# Editing a minibinder against a tetracyclin repressor SlmA-like domain

The target is a tetracyclin repressor SlmA-like C-terminal domain-containing protein from Acidobacteriota.

Target sequence: MDEVADAVELVCKEQKGETLRRMATALVTAYLQTKMRDARTSVALYSISSDVDGAKIVQQIGTRMNKAIVRMLATSCEPLMTDPQLVASMLQGAMAGIGRRLVESDAAGEQFDVFREELVFVACAYLEACSARLPVQEDVIRKDAAKSLRRAARA

Starting minibinder: MKLSKEEKRELAKEFWEEVLEIAKEEGEENLPKSRYVKNLFRNFKLFAKRGSDEEFKEYMEIMVEFYKELNKKGFFKKVDEKKFLELFED

This is the structural model for those sequences.
């Protein structure tokens, strides 16, 4: 009975094979629209997070959405250079955070389009960066940091 | 950024579950021609190649293990195996 997880699963299936930008736009839009539609019945979800059974239910819902997003991203016409599990977790966290802010806002109807559009912008920028990200060796990063530190020490 | 063996296994599991879902929708015999399957294989290979040759080898070993287990359980019997396994190559 989780309408948000159902909507995410549906949109991820519909977006198979699309560009990352279209996936991000469709995913964020479906998440936020469904979250706001379900807002009056979401009160129980807030209280569930305060006990063991509620935490397990929230974890299961998060797992459903994470799996759907990972599978959608895997079918993208553009590859990801960042771990798709991590990418999906970041998107889910961002959507959950903005969704909660909107549900708790007195002016949710007035702010919805502004936050949706900005969240889409954030998600698209993130996904495009993850797709274009060059592999960065940890040793290179450590060498650069050590070199910068030695330069500072000489001054 | 470097994934543990268990994390690699989780990615491989999601990969093969999606391949099976596509097989249900399009038919096993059509997997080598599916644009979604081609995307899955290409995207996985590009992600796996971002690291060392040792990392790539471990990913491929895990992928082959999943394939063999699924094939043993009766999956992928209707597919042209030569064309399907060619997706792991360039």
């Amino acid at each position: 009975m989780d309408e948000v997880a159902d909507a995410v699963e549906l949109v991820c299936k519909e977006q198979k094979g699309e560009t990352l930008r279209r996936m991000a736009t469709a995913l964020v839009t479906a998440y936020l629209q469904t979250k706001m539609r379900d807002a009056r019945t979401s009160v129980a979800l807030y209280s569930i997070s305060s006990d063991v059974d509620g935490a397990k239910i929230v974890q299961q819902i998060g797992t459903r959405m994470n799996k759907a997003i990972v599978r959608m991203l895997a079918t993208s016409c553009e590859p990801l250079m960042t771990d798709p599990q991590l990418v999906a977790s970041m998107l889910q966290g961002a959507m959950a955070g903005i969704g909660r802010r909107l549900v708790e806002s007195d002016a949710a109807g007035e702010q919805f389009d502004v936050f949706r559009e900005e969240l889409v912008f954030v998600a698209c920028a993130y996904l495009e960066a993850c797709s274009a990200r060059l592999p960065v060796q940890e040793d290179v990063i450590r060498k650069d940091a050590a070199k910068s530190l030695r330069r500072a020490a000489r001054a | 950024m470097k994934l543990s063996k268990e994390e690699k296994r989780e990615l491989a599991k999601e990969f093969w579950e999606e391949v099976l879902e596509i097989a249900k929708e399009e038919g096993e015999e059509n997997l080598p021609k599916s644009r979604y399957v081609k995307n899955l294989f290409r995207n996985f290979k590009l992600f796996a190649k971002r690291g060392s040759d040792e990392e790539f080898k471990e990913y491929m070993e895990i992928m082959v293990e999943f394939y063999k287990e699924l094939n043993k359980k009766g999956f992928f019997k209707k597919v042209d195996e030569k064309k399907f396994l060619e997706l792991f190559e360039d």

Every structure and binding effect described here is computed, and none has been measured.

## Binder helices 1 and 3 around the target's Thr75

The Leu40Ile/Arg50Gly variant's predicted affinity falls far below that of the starting design, our current lead, and it has no reliable placement on the target. In the lead, binder Leu40, on helix 3, rests against the target's Ala74 and Thr75, while Arg50 only grazes target Met81 and Pro135. Isoleucine moves a branch next to the backbone and glycine tends to loosen a helix, so either edit could be responsible.

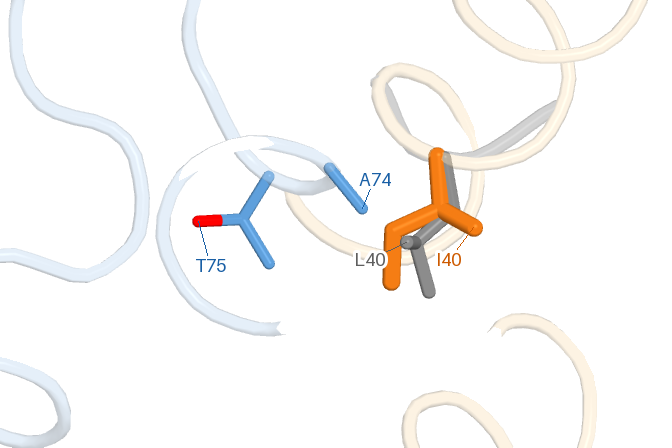
Leu40Ile on the earlier pose, beside target Ala74 and Thr75, with the old side chain gray, the new one orange and target residues blue. These views use one predicted model apiece and draw its polar contacts as dashes; only those that persist from model to model count as bonds in the text.

With Glu18Asp, predicted binding appears greatly diminished, and no convincing complex forms. Binder Glu18, on helix 1, makes a salt bridge with the target's Lys16 and lies against its Arg71 and Thr75. Aspartate keeps the charge but is one methylene shorter and less comfortable in a helix. I infer that this site needs reach as well as charge.

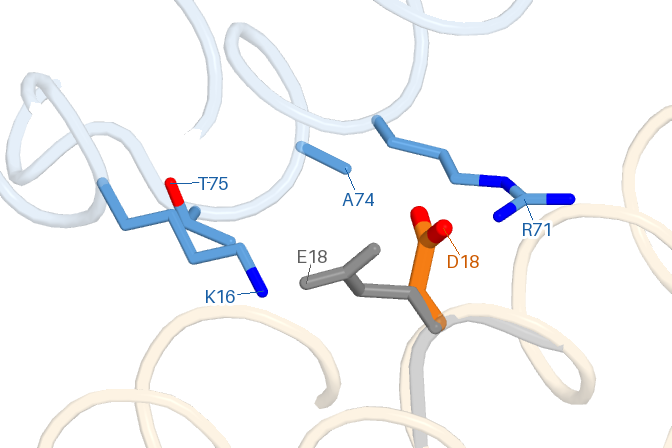
Glu18Asp on the earlier pose, with target Lys16, Arg71, Ala74 and Thr75.

The Arg35Leu/Phe47Tyr variant has much weaker predicted binding and no dependable pose. Both positions are on binder helix 3, where Arg35 just brushes target Gly17 and Phe47 covers the target's Met81, Thr82, Asp83 and Pro84. Tyrosine's hydroxyl might be hard to accommodate under that loop, but the simultaneous loss of the arginine prevents us from blaming it.

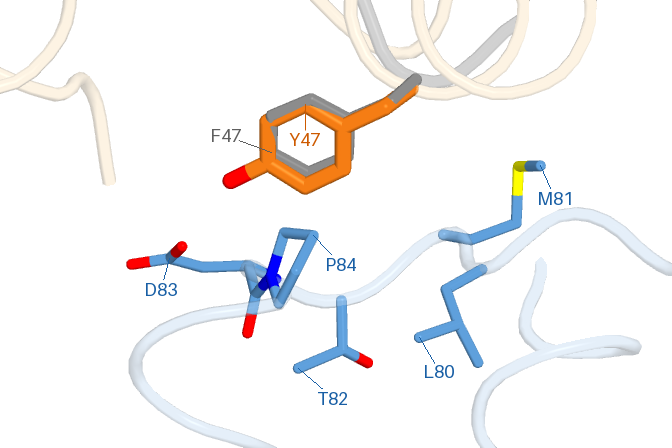
Phe47Tyr on the earlier pose, with the target stretch from Leu80 to Pro84.

For the Leu40Glu variant, modelled binding deteriorates sharply, leaving the binder's position uncertain. The edit puts a carboxylate where leucine meets the target's Ala74 and Thr75. Neither offers a countercharge, so the likely cost is stripping water from an acid on a patch that suits a nonpolar partner.

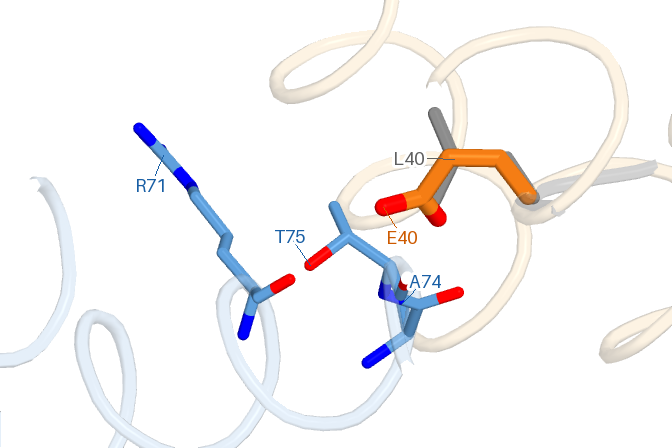
Leu40Glu on the earlier pose, near target Arg71, Ala74 and Thr75.

Set against the current lead, the Asn39Gly variant is far inferior in predicted binding and cannot be placed with confidence. Binder Asn39 sits against target Thr75 and hydrogen-bonds to its backbone. Glycine gives up both interactions and adds flexibility to helix 3, any of which could contribute.

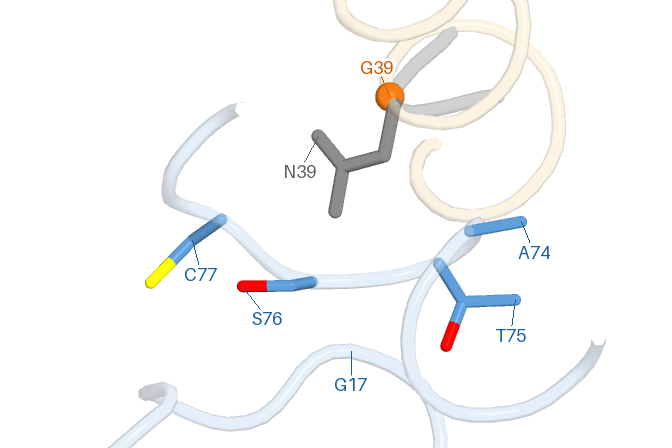
Asn39Gly on the earlier pose, with target Gly17 and Ala74 through Cys77.

The Leu40Met variant is predicted to bind much more tightly than the current lead, and takes its place. Binder Met40 touches the same target residues as leucine, Ala74 and Thr75, and binder Glu18 actually loses its contact with Thr75, so the contacts alone do not explain the gain. My reading is that an unbranched, flexible, nonpolar chain settles better onto this surface. That would fit the results with charged glutamate and with branched isoleucine, although isoleucine is not tested alone.

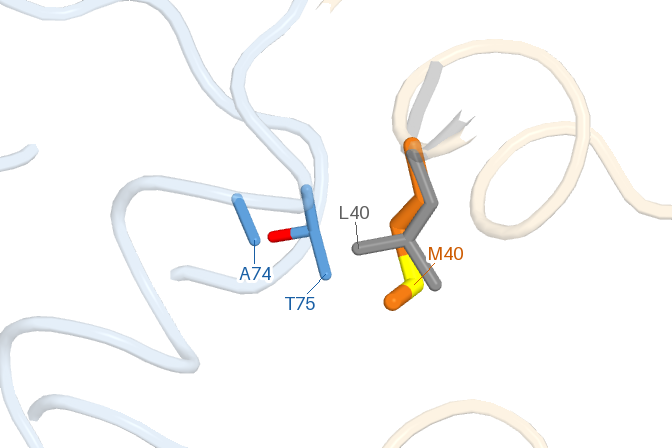
Leu40Met, with the old binder laid onto the new pose beside target Ala74 and Thr75.

## The target's Met81 loop and the binder's periphery

The Phe47Trp/Gly51Tyr variant's predicted affinity decreases relative to the Met40 lead. Binder Trp47 covers the same target stretch as phenylalanine, Met81 to Pro84. In the loop after helix 3, where glycine has no steady contact, Tyr51 hydrogen-bonds to target Asp83 and makes a backbone hydrogen bond with target Gln137.

Binder Arg42 and Asn43 also gain hydrogen bonds, to the backbone of target Glu78 and Leu80 respectively. Asn43 trades its packing against target Pro79 for Leu80, and binder Leu3 leaves target Asp83. The extra hydrogen bonds thus bring no net benefit. Perhaps the larger rings disturb the fit, or the loop needs glycine's flexibility, but the two edits cannot be separated.

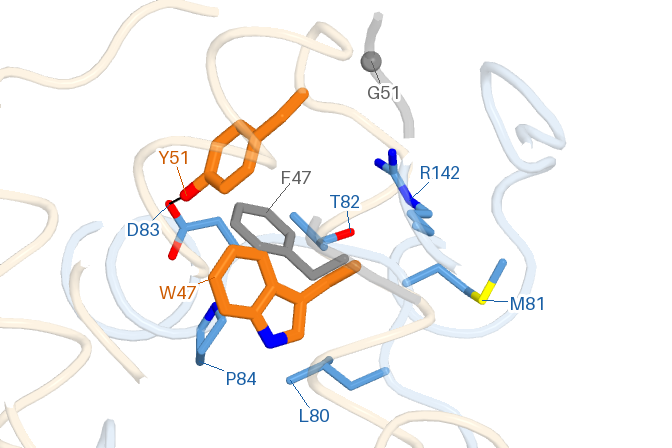
Phe47Trp and Gly51Tyr, with target Leu80 through Pro84 and Arg142.

In the presence of Phe56Tyr, computed binding appears diminished. Neither ring at this position on binder helix 4 holds a steady contact with the target, and the only contact lost is between binder Leu3 and target Asp83. The hydroxyl may disturb the binder's own packing, though the interface offers little explanation.

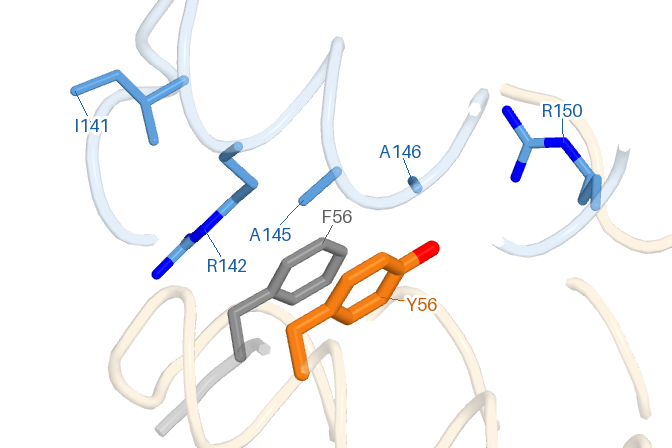
Phe56Tyr, with target Ile141, Arg142, Ala145, Ala146 and Arg150.

The Leu3Phe/Lys49Arg variant shows a steep drop in predicted binding, with no trustworthy pose. Binder Leu3, in the N-terminal loop, leans on target Asp83, whereas Lys49 on helix 3 has no lasting partner across the interface. A rigid ring might fit poorly in leucine's place, but an indirect effect of the arginine remains possible.

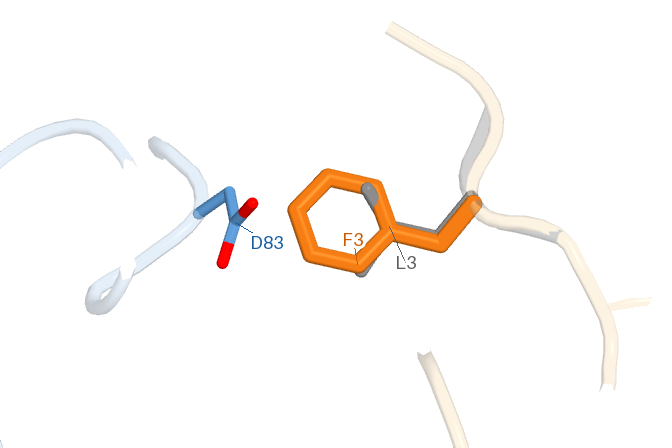
Leu3Phe on the earlier pose, beside target Asp83.

For the Arg50Gln variant, predicted binding deteriorates badly, and the model settles on no clear arrangement. In the Met40 lead, binder Arg50, at the end of helix 3, lies against target Met81 and hydrogen-bonds to its backbone. Glutamine can also donate a hydrogen bond, but it is shorter and neutral, and in this background it may be unable to stand in for arginine.

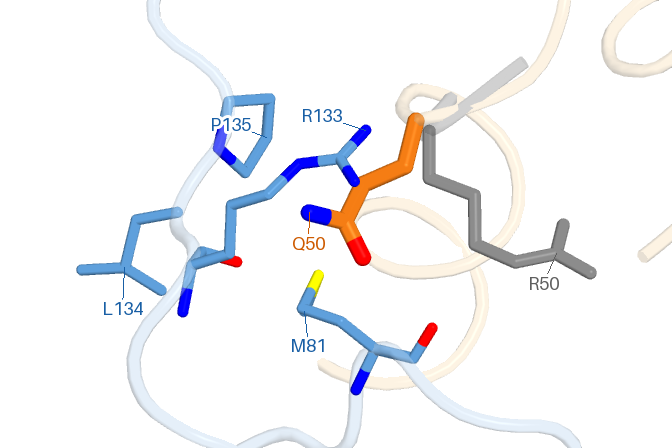
Arg50Gln on the earlier pose, with target Met81, Arg133, Leu134 and Pro135.

Compared with the current lead, the Lys45Asn/Lys68Arg variant is far inferior in modelled binding and lacks a credible pose. Neither binder Lys45 on helix 3 nor Lys68 on helix 4 has a steady target contact, so the contacts do not account for this. Asparagine is a poorer helix former than lysine, which makes an effect on the fold plausible but unproven.

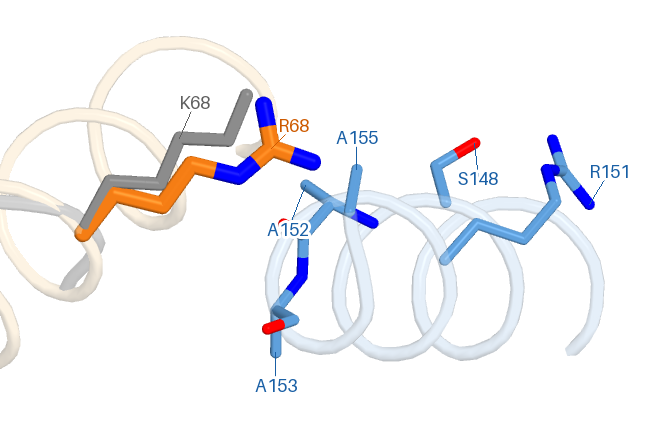
Lys68Arg on the earlier pose, with target Ser148, Arg151, Ala152, Ala153 and Ala155.

The Glu86Asp variant is predicted to bind more tightly than the current lead, and it goes forward with Met40 retained. Neither acid at this position on binder helix 5 contacts the target steadily. Meanwhile, binder Arg50 loses its hydrogen bond to the backbone of target Met81. Nothing in these changes explains the improvement.

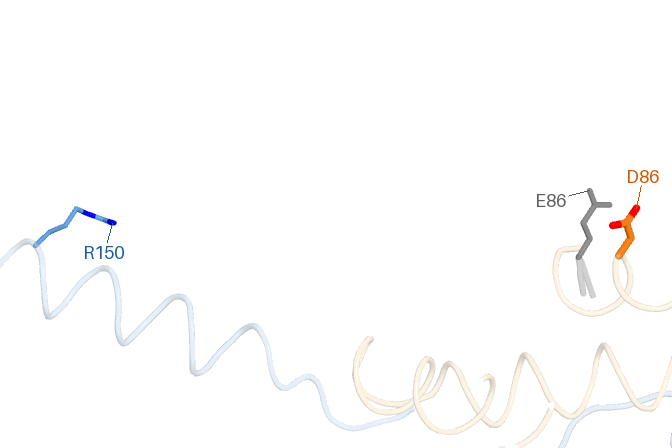
Glu86Asp, shown with target Arg150.

## The target's basic helices and the adjoining loop

The Glu14Leu/Arg50Gln variant's predicted affinity increases, making it the current lead, with Met40 and Asp86 carried along. Binder Glu14, on helix 1, lies against target Lys67 and Val70 without forming a salt bridge. Leucine keeps both contacts and adds target Arg71, plausibly because valine and the aliphatic stems of lysine and arginine make a good nonpolar surface.

Binder Arg50, which in the previous lead rests on target Pro135, gives way to a glutamine that touches target Met81 and hydrogen-bonds to its backbone. The pose shifts, binder Glu18 regains target Thr75, and binder Leu46 picks up target Met81. Since Arg50Gln alone fares so poorly earlier, its effect seems to depend on context. Leu14 is never tested alone, and Asp86 has arrived in between, so the credit stays with the pair.

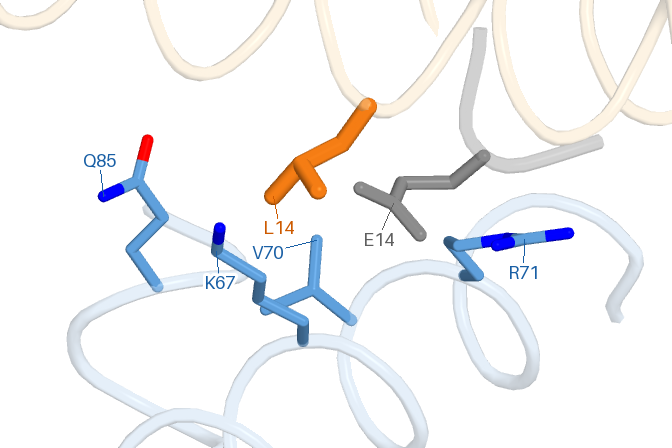
Glu14Leu, with target Lys67, Val70, Arg71 and Gln85.

With Arg42Ala, predicted binding appears greatly diminished, and the binder has no well-defined place on the target. Binder Arg42 reaches from helix 3 to hydrogen-bond with the backbone of target Ser76 and Cys77. Alanine suits a helix but cannot make these bonds, which suggests that they are an important anchor.

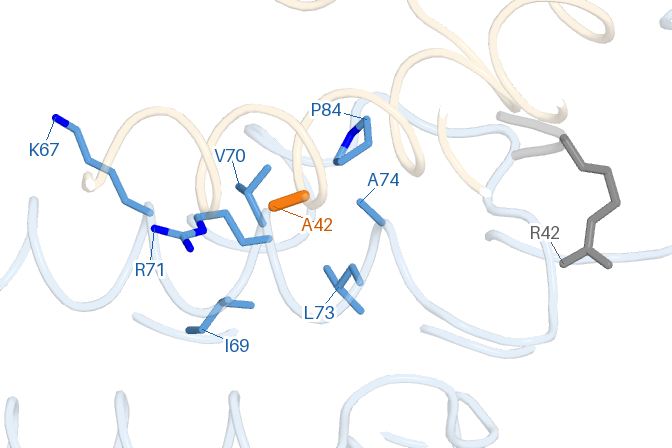
Arg42Ala on the earlier pose, with target residues including Lys67, Val70, Arg71, Ala74 and Pro84.

The Glu21Lys variant loses much of its predicted binding and yields no reliable complex. Binder Glu21, on helix 1, makes only glancing contact with the target's Lys13, Lys16 and Arg71, but all three are positively charged. Reversing its charge probably turns attraction into repulsion, which can act without close contact.

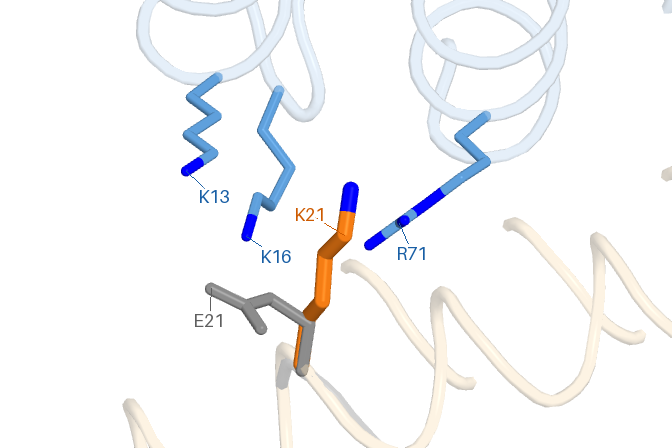
Glu21Lys on the earlier pose, facing target Lys13, Lys16 and Arg71.

## The whole interface

The best design carries Glu14Leu, Leu40Met, Arg50Gln and Glu86Asp. It is predicted to bind far better than the starting design, with a confidently modelled interface.

Final minibinder: MKLSKEEKRELAKLFWEEVLEIAKEEGEENLPKSRYVKNMFRNFKLFAKQGSDEEFKEYMEIMVEFYKELNKKGFFKKVDEKKFLDLFED

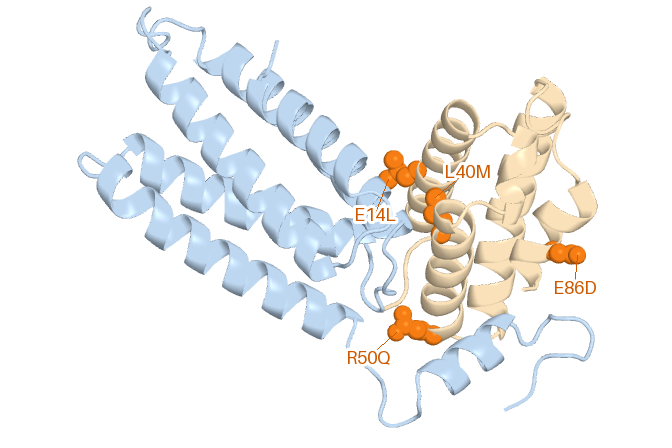
The final complex, with the target pale blue, the binder pale orange and the side chains that differ from the start as orange spheres.

The predictions favor a binder whose helix 3 follows the target from Ala74 to Pro84, alternating backbone hydrogen bonds with nonpolar packing. Binder Asn39, Arg42 and Asn43 supply hydrogen bonds, and the losses on removing either of the first two side chains argue for keeping polar groups there. Position 40 does best with flexible, nonpolar methionine over target Ala74 and Thr75. Binder Leu46 and Phe47 cover the rest of the loop, and Gln50 meets target Met81, though glutamine is favored only alongside Leu14 and Asp86.

On binder helix 1, the models favor leucine at 14, as part of that combination, and acids facing the target's basic cluster. Binder Glu18 bridges to target Lys16 and Arg71, Glu25 bridges to Lys16, and Glu21 is best left negative. At the edge, binder Asp86 and Glu89 pair with target Arg150 in the final model, although Asp86 shows no such bridge when first introduced.

The predictions argue against an acid at binder position 40, a shorter acid at 18, a positive charge at 21, and stripping the side chains from 39 or 42. They also give no support to enlarging the side chains at 3, 47 or 51, though those edits come only in pairs. Even outside the steady contacts, an edit as modest as Phe56Tyr can cost predicted affinity.